# Nanobody design against ComFB

A helical surface that mixes acidic side chains with small nonpolar patches poses a chemical problem: a binder has to cover the greasy parts without stripping water from charges it cannot satisfy. The target here, competence protein ComFB from Alteromonadales, presents such a surface, and the binder is a nanobody. Structures and binding outcomes throughout are computer predictions, with nothing measured in the laboratory.

Target sequence, possibly one domain of the protein: MTWDDDIHNVYEKLVVEYVEGLEMEKTHDHDFIADMCCVVLNKLPSRYIRHDVDMQFYLTDSEREEMQERVAHAVNAALVKLQNKNSREE

Starting nanobody: QVQLVESGGGLVQAGGSLRLSCAASGIIIYGIRMAWYRQDPGKQRALVARITRGDSTDYDDSVKGRFTISRDNAKNTVHLQMNSLKPEDTAVYYCNAAFKHVGEEYWGQGTQVTVSS

A model of the two together, with the target as the first chain:
């Protein structure tokens, strides 16, 4: 294991967890989900932590709640935007 | 455009039950704060029940044990099961969705609940 495997953006994990909790793969293909995740992550601030540091230990309950809410908000905004593009084809 | 549409209100005898539903469109309710509020004439809206993103629930003391808030993520709907209704439960009930930490919230148009003696 190298030191670069220990460092990641917390928001990447939170976005993946949100997408998995929605079971989005049942309704959208992998390319759509990947594109959406990039849009979402580019709108979220960076928060880096070490992989072996438990997010529960490093983040307060209040910080975690706020970050999870920011993820839900960003995903919602991205999906509304992408749905509006599809609707405009008519 | 975000819409919250309440249904299930009506007239019911004291001791009866109603189930309110809030159907959301233009917003995915998974992982966000949803709530039911009530409004009495001339007063501000008051929290009745809240469900957080972890599905923890919180209730006003006057409805604990009688009302149950729940979330159906597959149908994008929130419910309020209202049991053992009393005349003092009479009010307009509103569905609320909130992104509290970013200051955004959405409201339905409300559904009337009337409990007769």
């Amino acid at each position: 294991m190298t030191w670069d495997d220990d460092i990641h953006n917390v928001y990447e994990k939170l976005v993946v967890e949100y997408v998995e909790g929605l079971e989005m793969e049942k309704t959208h293909d992998h390319d759509f989900i990947a594109d959406m995740c990039c849009v979402v992550l580019n709108k979220l601030p960076s928060r880096y932590i070490r992989h072996d540091v438990d997010m529960q230990f490093y983040l307060t309950d209040s910080e975690r709640e706020e970050m999870q809410e920011r993820v839900a908000h960003a995903v919602n905004a991205a999906l509304v935007k992408l749905q509006n593009k599809n609707s405009r084809e008519e | 455009q975000v819409q919250l549409v309440e249904s299930g209100g009506g007239l019911v005898q004291a001791g009866g039950s109603l189930r309110l539903s809030c159907a959301a469109s233009g917003i995915i309710i998974y992982g966000i704060r949803m709530a039911w509020y009530r409004q009495d004439p001339g007063k501000q809206r008051a929290l009745v029940a809240r469900i957080t993103r972890g599905d923890s629930t919180d209730y006003d003391d006057s409805v604990k044990g009688r009302f149950t808030i729940s979330r159906d993520n597959a149908k994008n709907t929130v419910h309020l099961q209202m049991n053992s209704l009393k005349p003092e439960d009479t009010a307009v009930y509103y569905c609320n969705a909130a992104f509290k930490h970013v200051g955004e919230e959405y409201w339905g148009q409300g559904t009337q609940v009337t409990v007769s003696s």

Numbering runs sequentially along each chain, without an antibody scheme. The site spans two helical stretches of the target, one carrying Tyr18, Gly21 and Leu22, the other running from Glu65 to Leu79. Each step mutates the reference, meaning the best design so far, and is compared with it. A mutation is carried forward only when its design becomes the new reference.

## Nonpolar side chains of CDR1 and CDR3

Step 1 makes I28G in CDR1, and predicted binding is reduced. The binder's Ile28 rests against target Leu22, while its backbone hydrogen-bonds to target Asn76. The glycine variant has no reliable pose, so its contacts cannot be read. Glycine removes the nonpolar side chain and loosens the backbone, and either effect could matter.

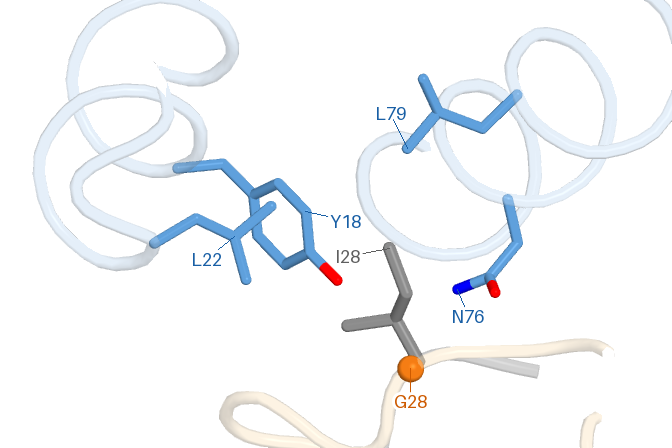
I28G laid onto the earlier pose near target Tyr18, Leu22, Asn76 and Leu79, with the old side chain gray, the new one orange and target residues blue. Here and below, any dashes link polar atoms that lie close in one sampled model; the description keeps to bonds found in a majority of the models.

Step 2, F99A in CDR3, is predicted to bind far worse. The binder's Phe99 lies across target Glu69, Ala72 and His73, and with alanine the model cannot place the nanobody with confidence. A small residue such as Ala72 leaves room on a helix for a flat ring, and a methyl group probably covers too little of that space.

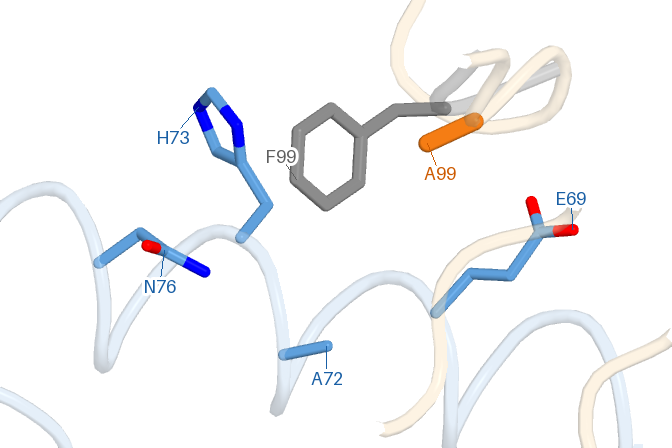
F99A beside target Glu69, Ala72, His73 and Asn76.

With Y30F in CDR1, step 3 leaves predicted binding unchanged. Like the tyrosine, the binder's Phe30 sits against target Tyr18, Gly21 and Leu22 and forms a backbone hydrogen bond to Tyr18. The hydroxyl therefore appears dispensable.

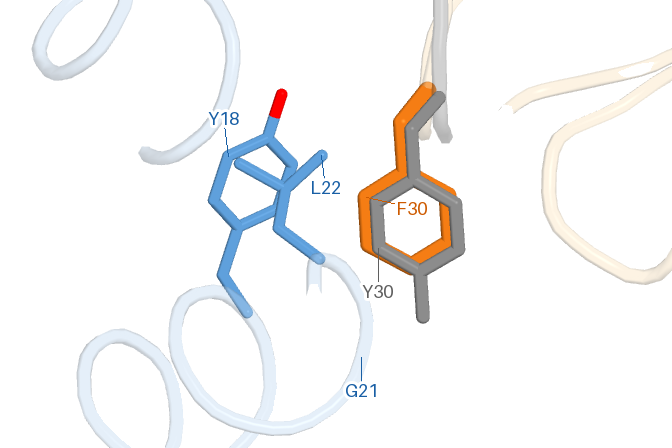
Y30F beside target Tyr18, Gly21 and Leu22.

Step 4 combines I28D and G31V in CDR1 and underperforms badly in silico. No dependable pose remains. Aspartate puts a charge where isoleucine meets target Leu22, and valine adds branched bulk where glycine only grazes target Tyr18 and Ala72. Both are plausible liabilities, but this step cannot separate them.

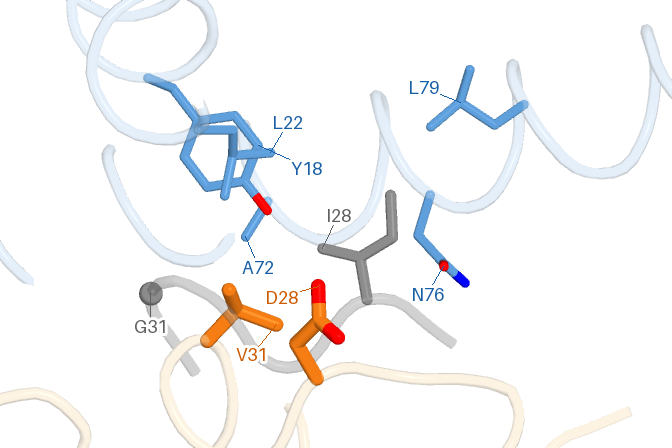
I28D and G31V near target Tyr18, Leu22, Ala72, Asn76 and Leu79.

## CDR3 along the Glu69 helix

Step 5 introduces A98N, with no real change in predicted binding. Alanine and asparagine alike are only marginally in contact with target Glu69, so the new amide gains no partner on the target. The binder's His101 loses its packing against Glu69, at no evident cost.

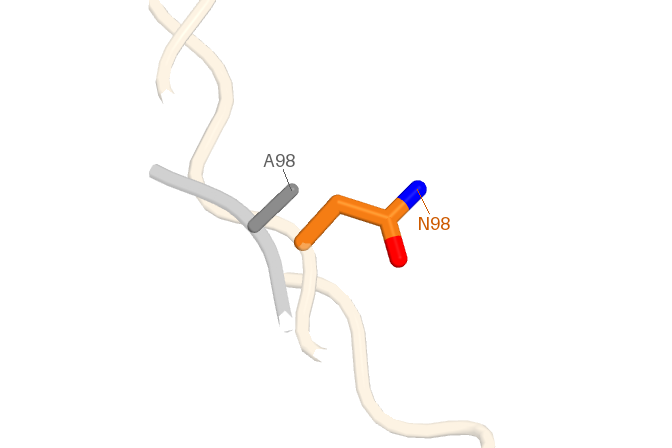
A98N, with no target residue close enough to be drawn.

Step 6 makes V102F, and predicted binding is improved. The binder's Val102 touches only target His73, whereas phenylalanine reaches Arg70 as well. An aromatic ring can lie against both an imidazole and the long side chain of arginine, which may explain the gain. Elsewhere, the binder's Ile28 picks up a contact with target Leu79. This design becomes the reference.

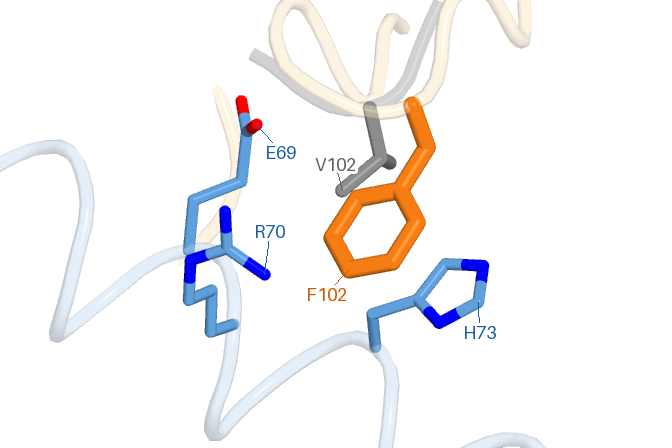
V102F beside target Glu69, Arg70 and His73.

H101F, in step 7, performs about as well as the reference in silico. The binder's His101 leans on target Glu66 and Glu69 and hydrogen-bonds to Glu69 through both backbone and side chain. Phenylalanine keeps the packing and the backbone bond but gives up the side-chain bond. That bond seems to add little, perhaps because water serves an exposed glutamate about as well.

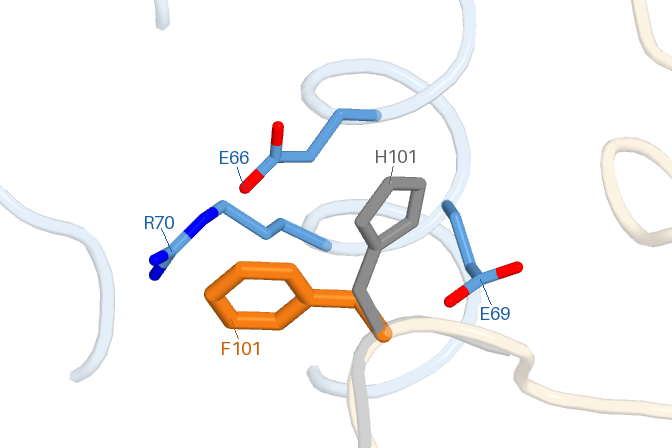
H101F beside target Glu66, Glu69 and Arg70.

## The Tyr18 patch and the neighboring helix

Step 8 pairs G31S in CDR1 with R53G in CDR2, and the design is predicted to bind better. The binder's Ser31 settles against target Tyr18, which glycine only brushes. Position 53 gives up its contact with target Gln68 and keeps no consistent partner, and the binder's Tyr30 loses its backbone bond to Tyr18. Serine may fill a small gap, or removing a long arginine may let the loops seat more easily; neither mutation is tested alone. Both enter the reference.

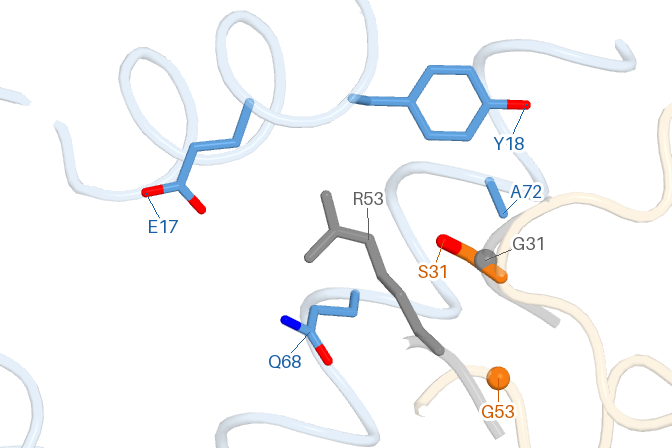
G31S and R53G with target Glu17, Tyr18, Gln68 and Ala72.

In step 9, Y30G in CDR1 and A98Y in CDR3 together reduce predicted binding. The binder's Gly30 regains the backbone bond to target Tyr18 but loses the side-chain contacts with Tyr18, Gly21 and Leu22. Tyr98 stays peripheral to target Glu69, and the binder's Ser31 gains a contact with target Gln68. Uncovering the Tyr18 patch is a likely cause, although a cost from the bulkier Tyr98 cannot be excluded.

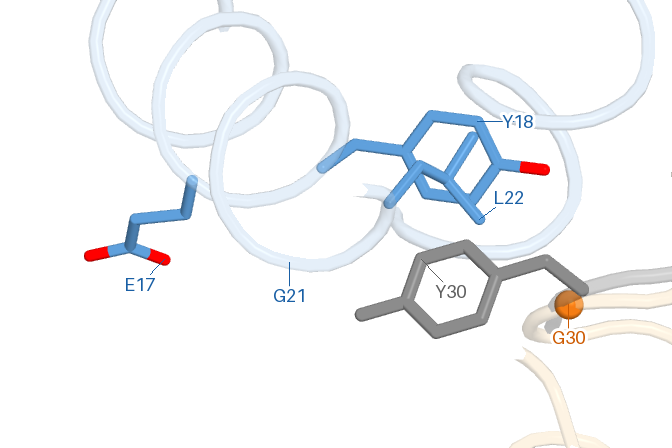
Y30G beside target Glu17, Tyr18, Gly21 and Leu22.

Predicted binding holds steady with K100S in CDR3, step 10. The binder's residue 100 hydrogen-bonds to target Glu69 through its backbone, which serine does just as lysine does. Despite the acidic surroundings, the positive charge appears to contribute little.

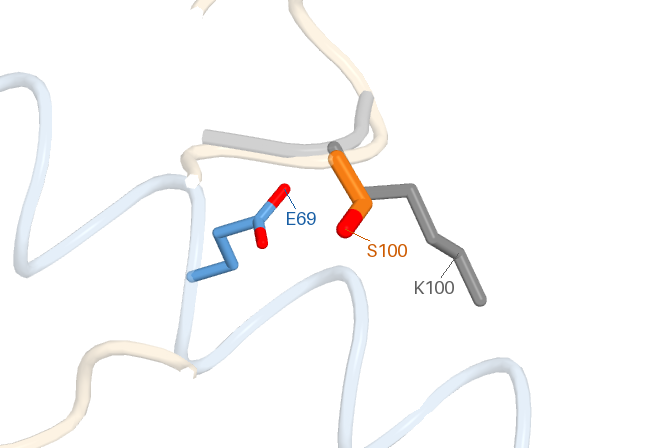
K100S beside target Glu69.

Step 11 makes I27L and S31V in CDR1, and predicted binding is sharply reduced. In the reference, the binder's Ile27 scarcely meets target Asn76 and Ser31 lies against target Tyr18; the variant has no trustworthy pose. Valine at 31 also appears in step 4, which suggests that space there is tight. It arrives with another mutation both times, however, so the cause remains open.

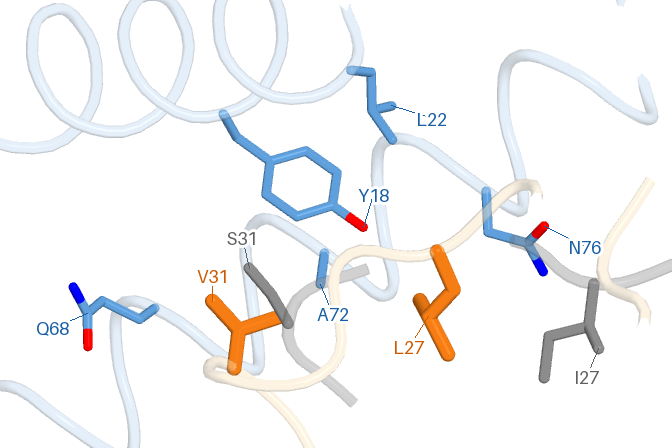
S31V and I27L near target Tyr18, Leu22, Gln68, Ala72 and Asn76.

Step 12, Y30R in CDR1, outperforms the reference in silico. The binder's Arg30 covers target Tyr18, Gly21 and Leu22 as tyrosine does, and the backbone bond to Tyr18 returns. Elsewhere, the binder's Ser31 meets target Gln68 and its Thr52, in CDR2, forms a hydrogen bond to target Glu65. Arginine's flexible hydrocarbon stem may preserve the packing while allowing a better fit across the loops. Its charge could also suit this acidic target, though no salt bridge is seen. Arg30 joins the reference.

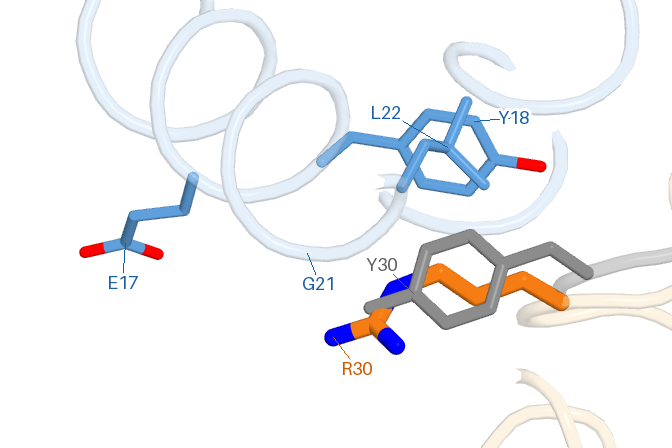
Y30R beside target Glu17, Tyr18, Gly21 and Leu22.

## Loop contacts from Glu65 to Asn76

Step 13 combines F99Y and H101T in CDR3, and predicted binding is unchanged. The binder's Tyr99 stays against target Glu69 and His73 and hydrogen-bonds to Asn76, but leaves Ala72, which the binder's Ile32 now contacts. Thr101 retains the backbone and side-chain bonds to Glu69, while its packing moves from Glu66 and Glu69 to target Arg70. The exchanges appear to balance.

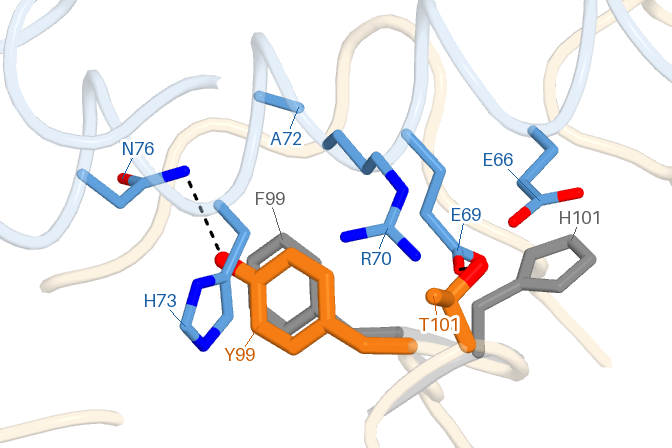
F99Y and H101T with target Glu66, Glu69, Arg70, Ala72, His73 and Asn76.

The design in step 14, carrying R30W in CDR1 and T52R in CDR2, is predicted to bind worse. The binder's Trp30 keeps the same contacts with target Tyr18, Gly21 and Leu22. Arg52 loses threonine's hydrogen bond and hardly engages target Glu65, a reminder that opposite charges need suitable geometry to pair. The lost bond may matter, but so may replacing Arg30 with a rigid, neutral ring.

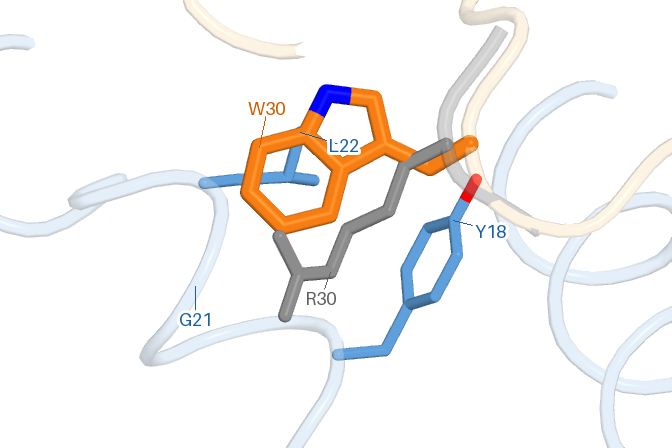
R30W beside target Tyr18, Gly21 and Leu22.

Step 15 takes F99Y alone, and it matches the reference in silico. Again the binder's ring stays on target Glu69 and His73, trading its packing against Ala72 and Asn76 for a hydrogen bond to Asn76. The hydroxyl is accommodated without an apparent net gain.

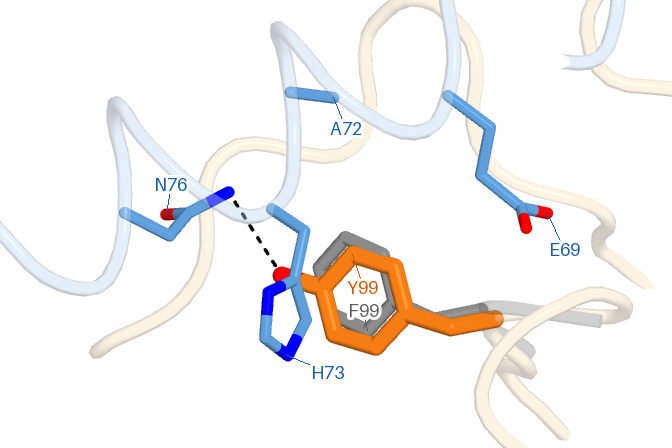
F99Y beside target Glu69, Ala72, His73 and Asn76.

H101T alone, in step 16, also leaves predicted binding where it is. The binder's Thr101 contacts target Glu66 and Arg70 and keeps both kinds of hydrogen bond to Glu69. Histidine, phenylalanine and threonine all preserve the backbone bond, suggesting that main-chain placement matters more here than side-chain identity.

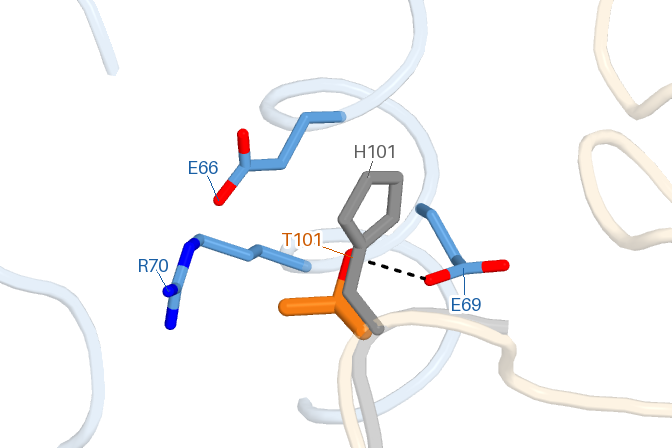
H101T beside target Glu66, Glu69 and Arg70.

Step 17 makes I27K in CDR1, and the variant is predicted to bind much worse. It has no reliable pose, although the binder's Ile27 makes only glancing contact with target Asn76. The contacts do not explain so large a loss. One possibility is that isoleucine supports the shape of CDR1, which would also fit the result with leucine in step 11.

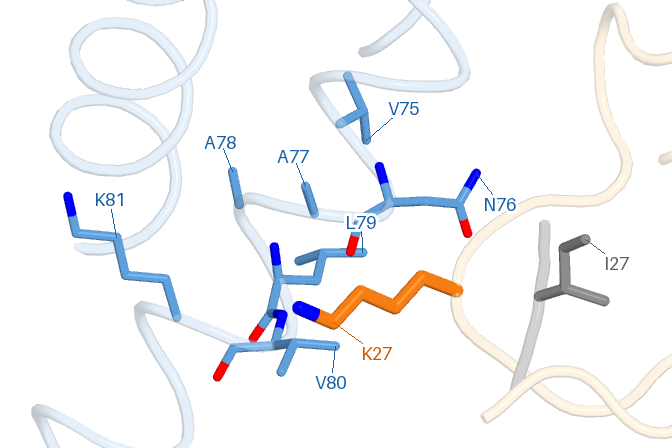
I27K laid onto the earlier pose, near target Val75, Asn76, Leu79 and Val80.

Step 18, R33N in CDR1, has essentially no effect on predicted binding. The binder's Arg33 only skirts target Glu69, while asparagine forms a hydrogen bond to it. The new bond may merely offset the loss of a positive charge near the glutamate.

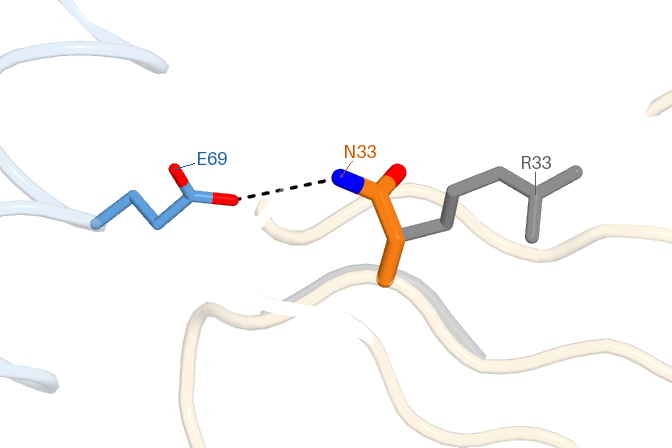
R33N beside target Glu69.

With F99H in CDR3, step 19 underperforms the reference by a wide margin in silico. The binder's His99 contacts target Glu69, Arg70 and His73 but no longer Ala72 or Asn76. Its Lys100 and His101 both lose their backbone bonds to Glu69, and Ser31 leaves target Gln68. New contacts do not compensate: binder Ile32 meets Ala72, the Gly53 backbone bonds to Glu69, and Ser56 bonds to target Glu65. The smaller, more polar ring probably fails to hold CDR3 where phenylalanine and tyrosine do.

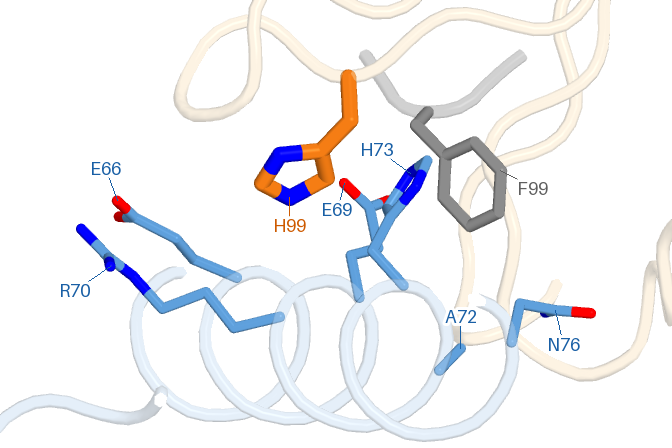
F99H with target Glu66, Glu69, Arg70, Ala72, His73 and Asn76.

## The resulting complex

The best design overall is the reference from step 12, carrying Y30R, G31S, R53G and V102F. It is predicted to bind far better than the starting nanobody, with moderate confidence in the modelled interface.

Final sequence: QVQLVESGGGLVQAGGSLRLSCAASGIIIRSIRMAWYRQDPGKQRALVARITGGDSTDYDDSVKGRFTISRDNAKNTVHLQMNSLKPEDTAVYYCNAAFKHFGEEYWGQGTQVTVSS

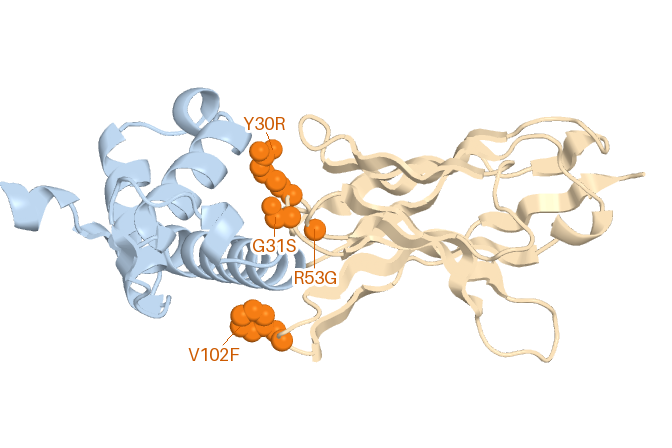
The whole final complex, with the target pale blue, the binder pale orange and side chains that differ from the start as orange spheres.

## What the target asks of a binder

Along the Glu69 helix, the predictions favor a six-membered aromatic ring, phenylalanine or tyrosine, at binder position 99, and phenylalanine at 102 against target Arg70 and His73. Between them, positions 100 and 101 supply backbone hydrogen bonds to target Glu69 and tolerate the side-chain changes tried. The binder's Glu104 and Thr52 add hydrogen bonds to target His73 and Glu65 respectively, though neither is tested alone.

In CDR1, the predictions favor isoleucine at 27 and 28, the latter against target Leu22, and a side chain at 30 long enough to cover target Tyr18, Gly21 and Leu22, with arginine the best of those tried. Serine at 31 and glycine at 53 are favored as a pair.

The predictions argue against alanine or histidine at binder position 99, glycine at 28 and lysine at 27. Valine at 31, leucine at 27, aspartate at 28, glycine or tryptophan at 30, arginine at 52 and tyrosine at 98 are suspect, but appear only in double mutants. Extra hydrogen bonds from positions 33 and 99 bring no predicted gain, so good coverage of the two helical patches, with the CDR3 backbone held against target Glu69, looks like the better priority.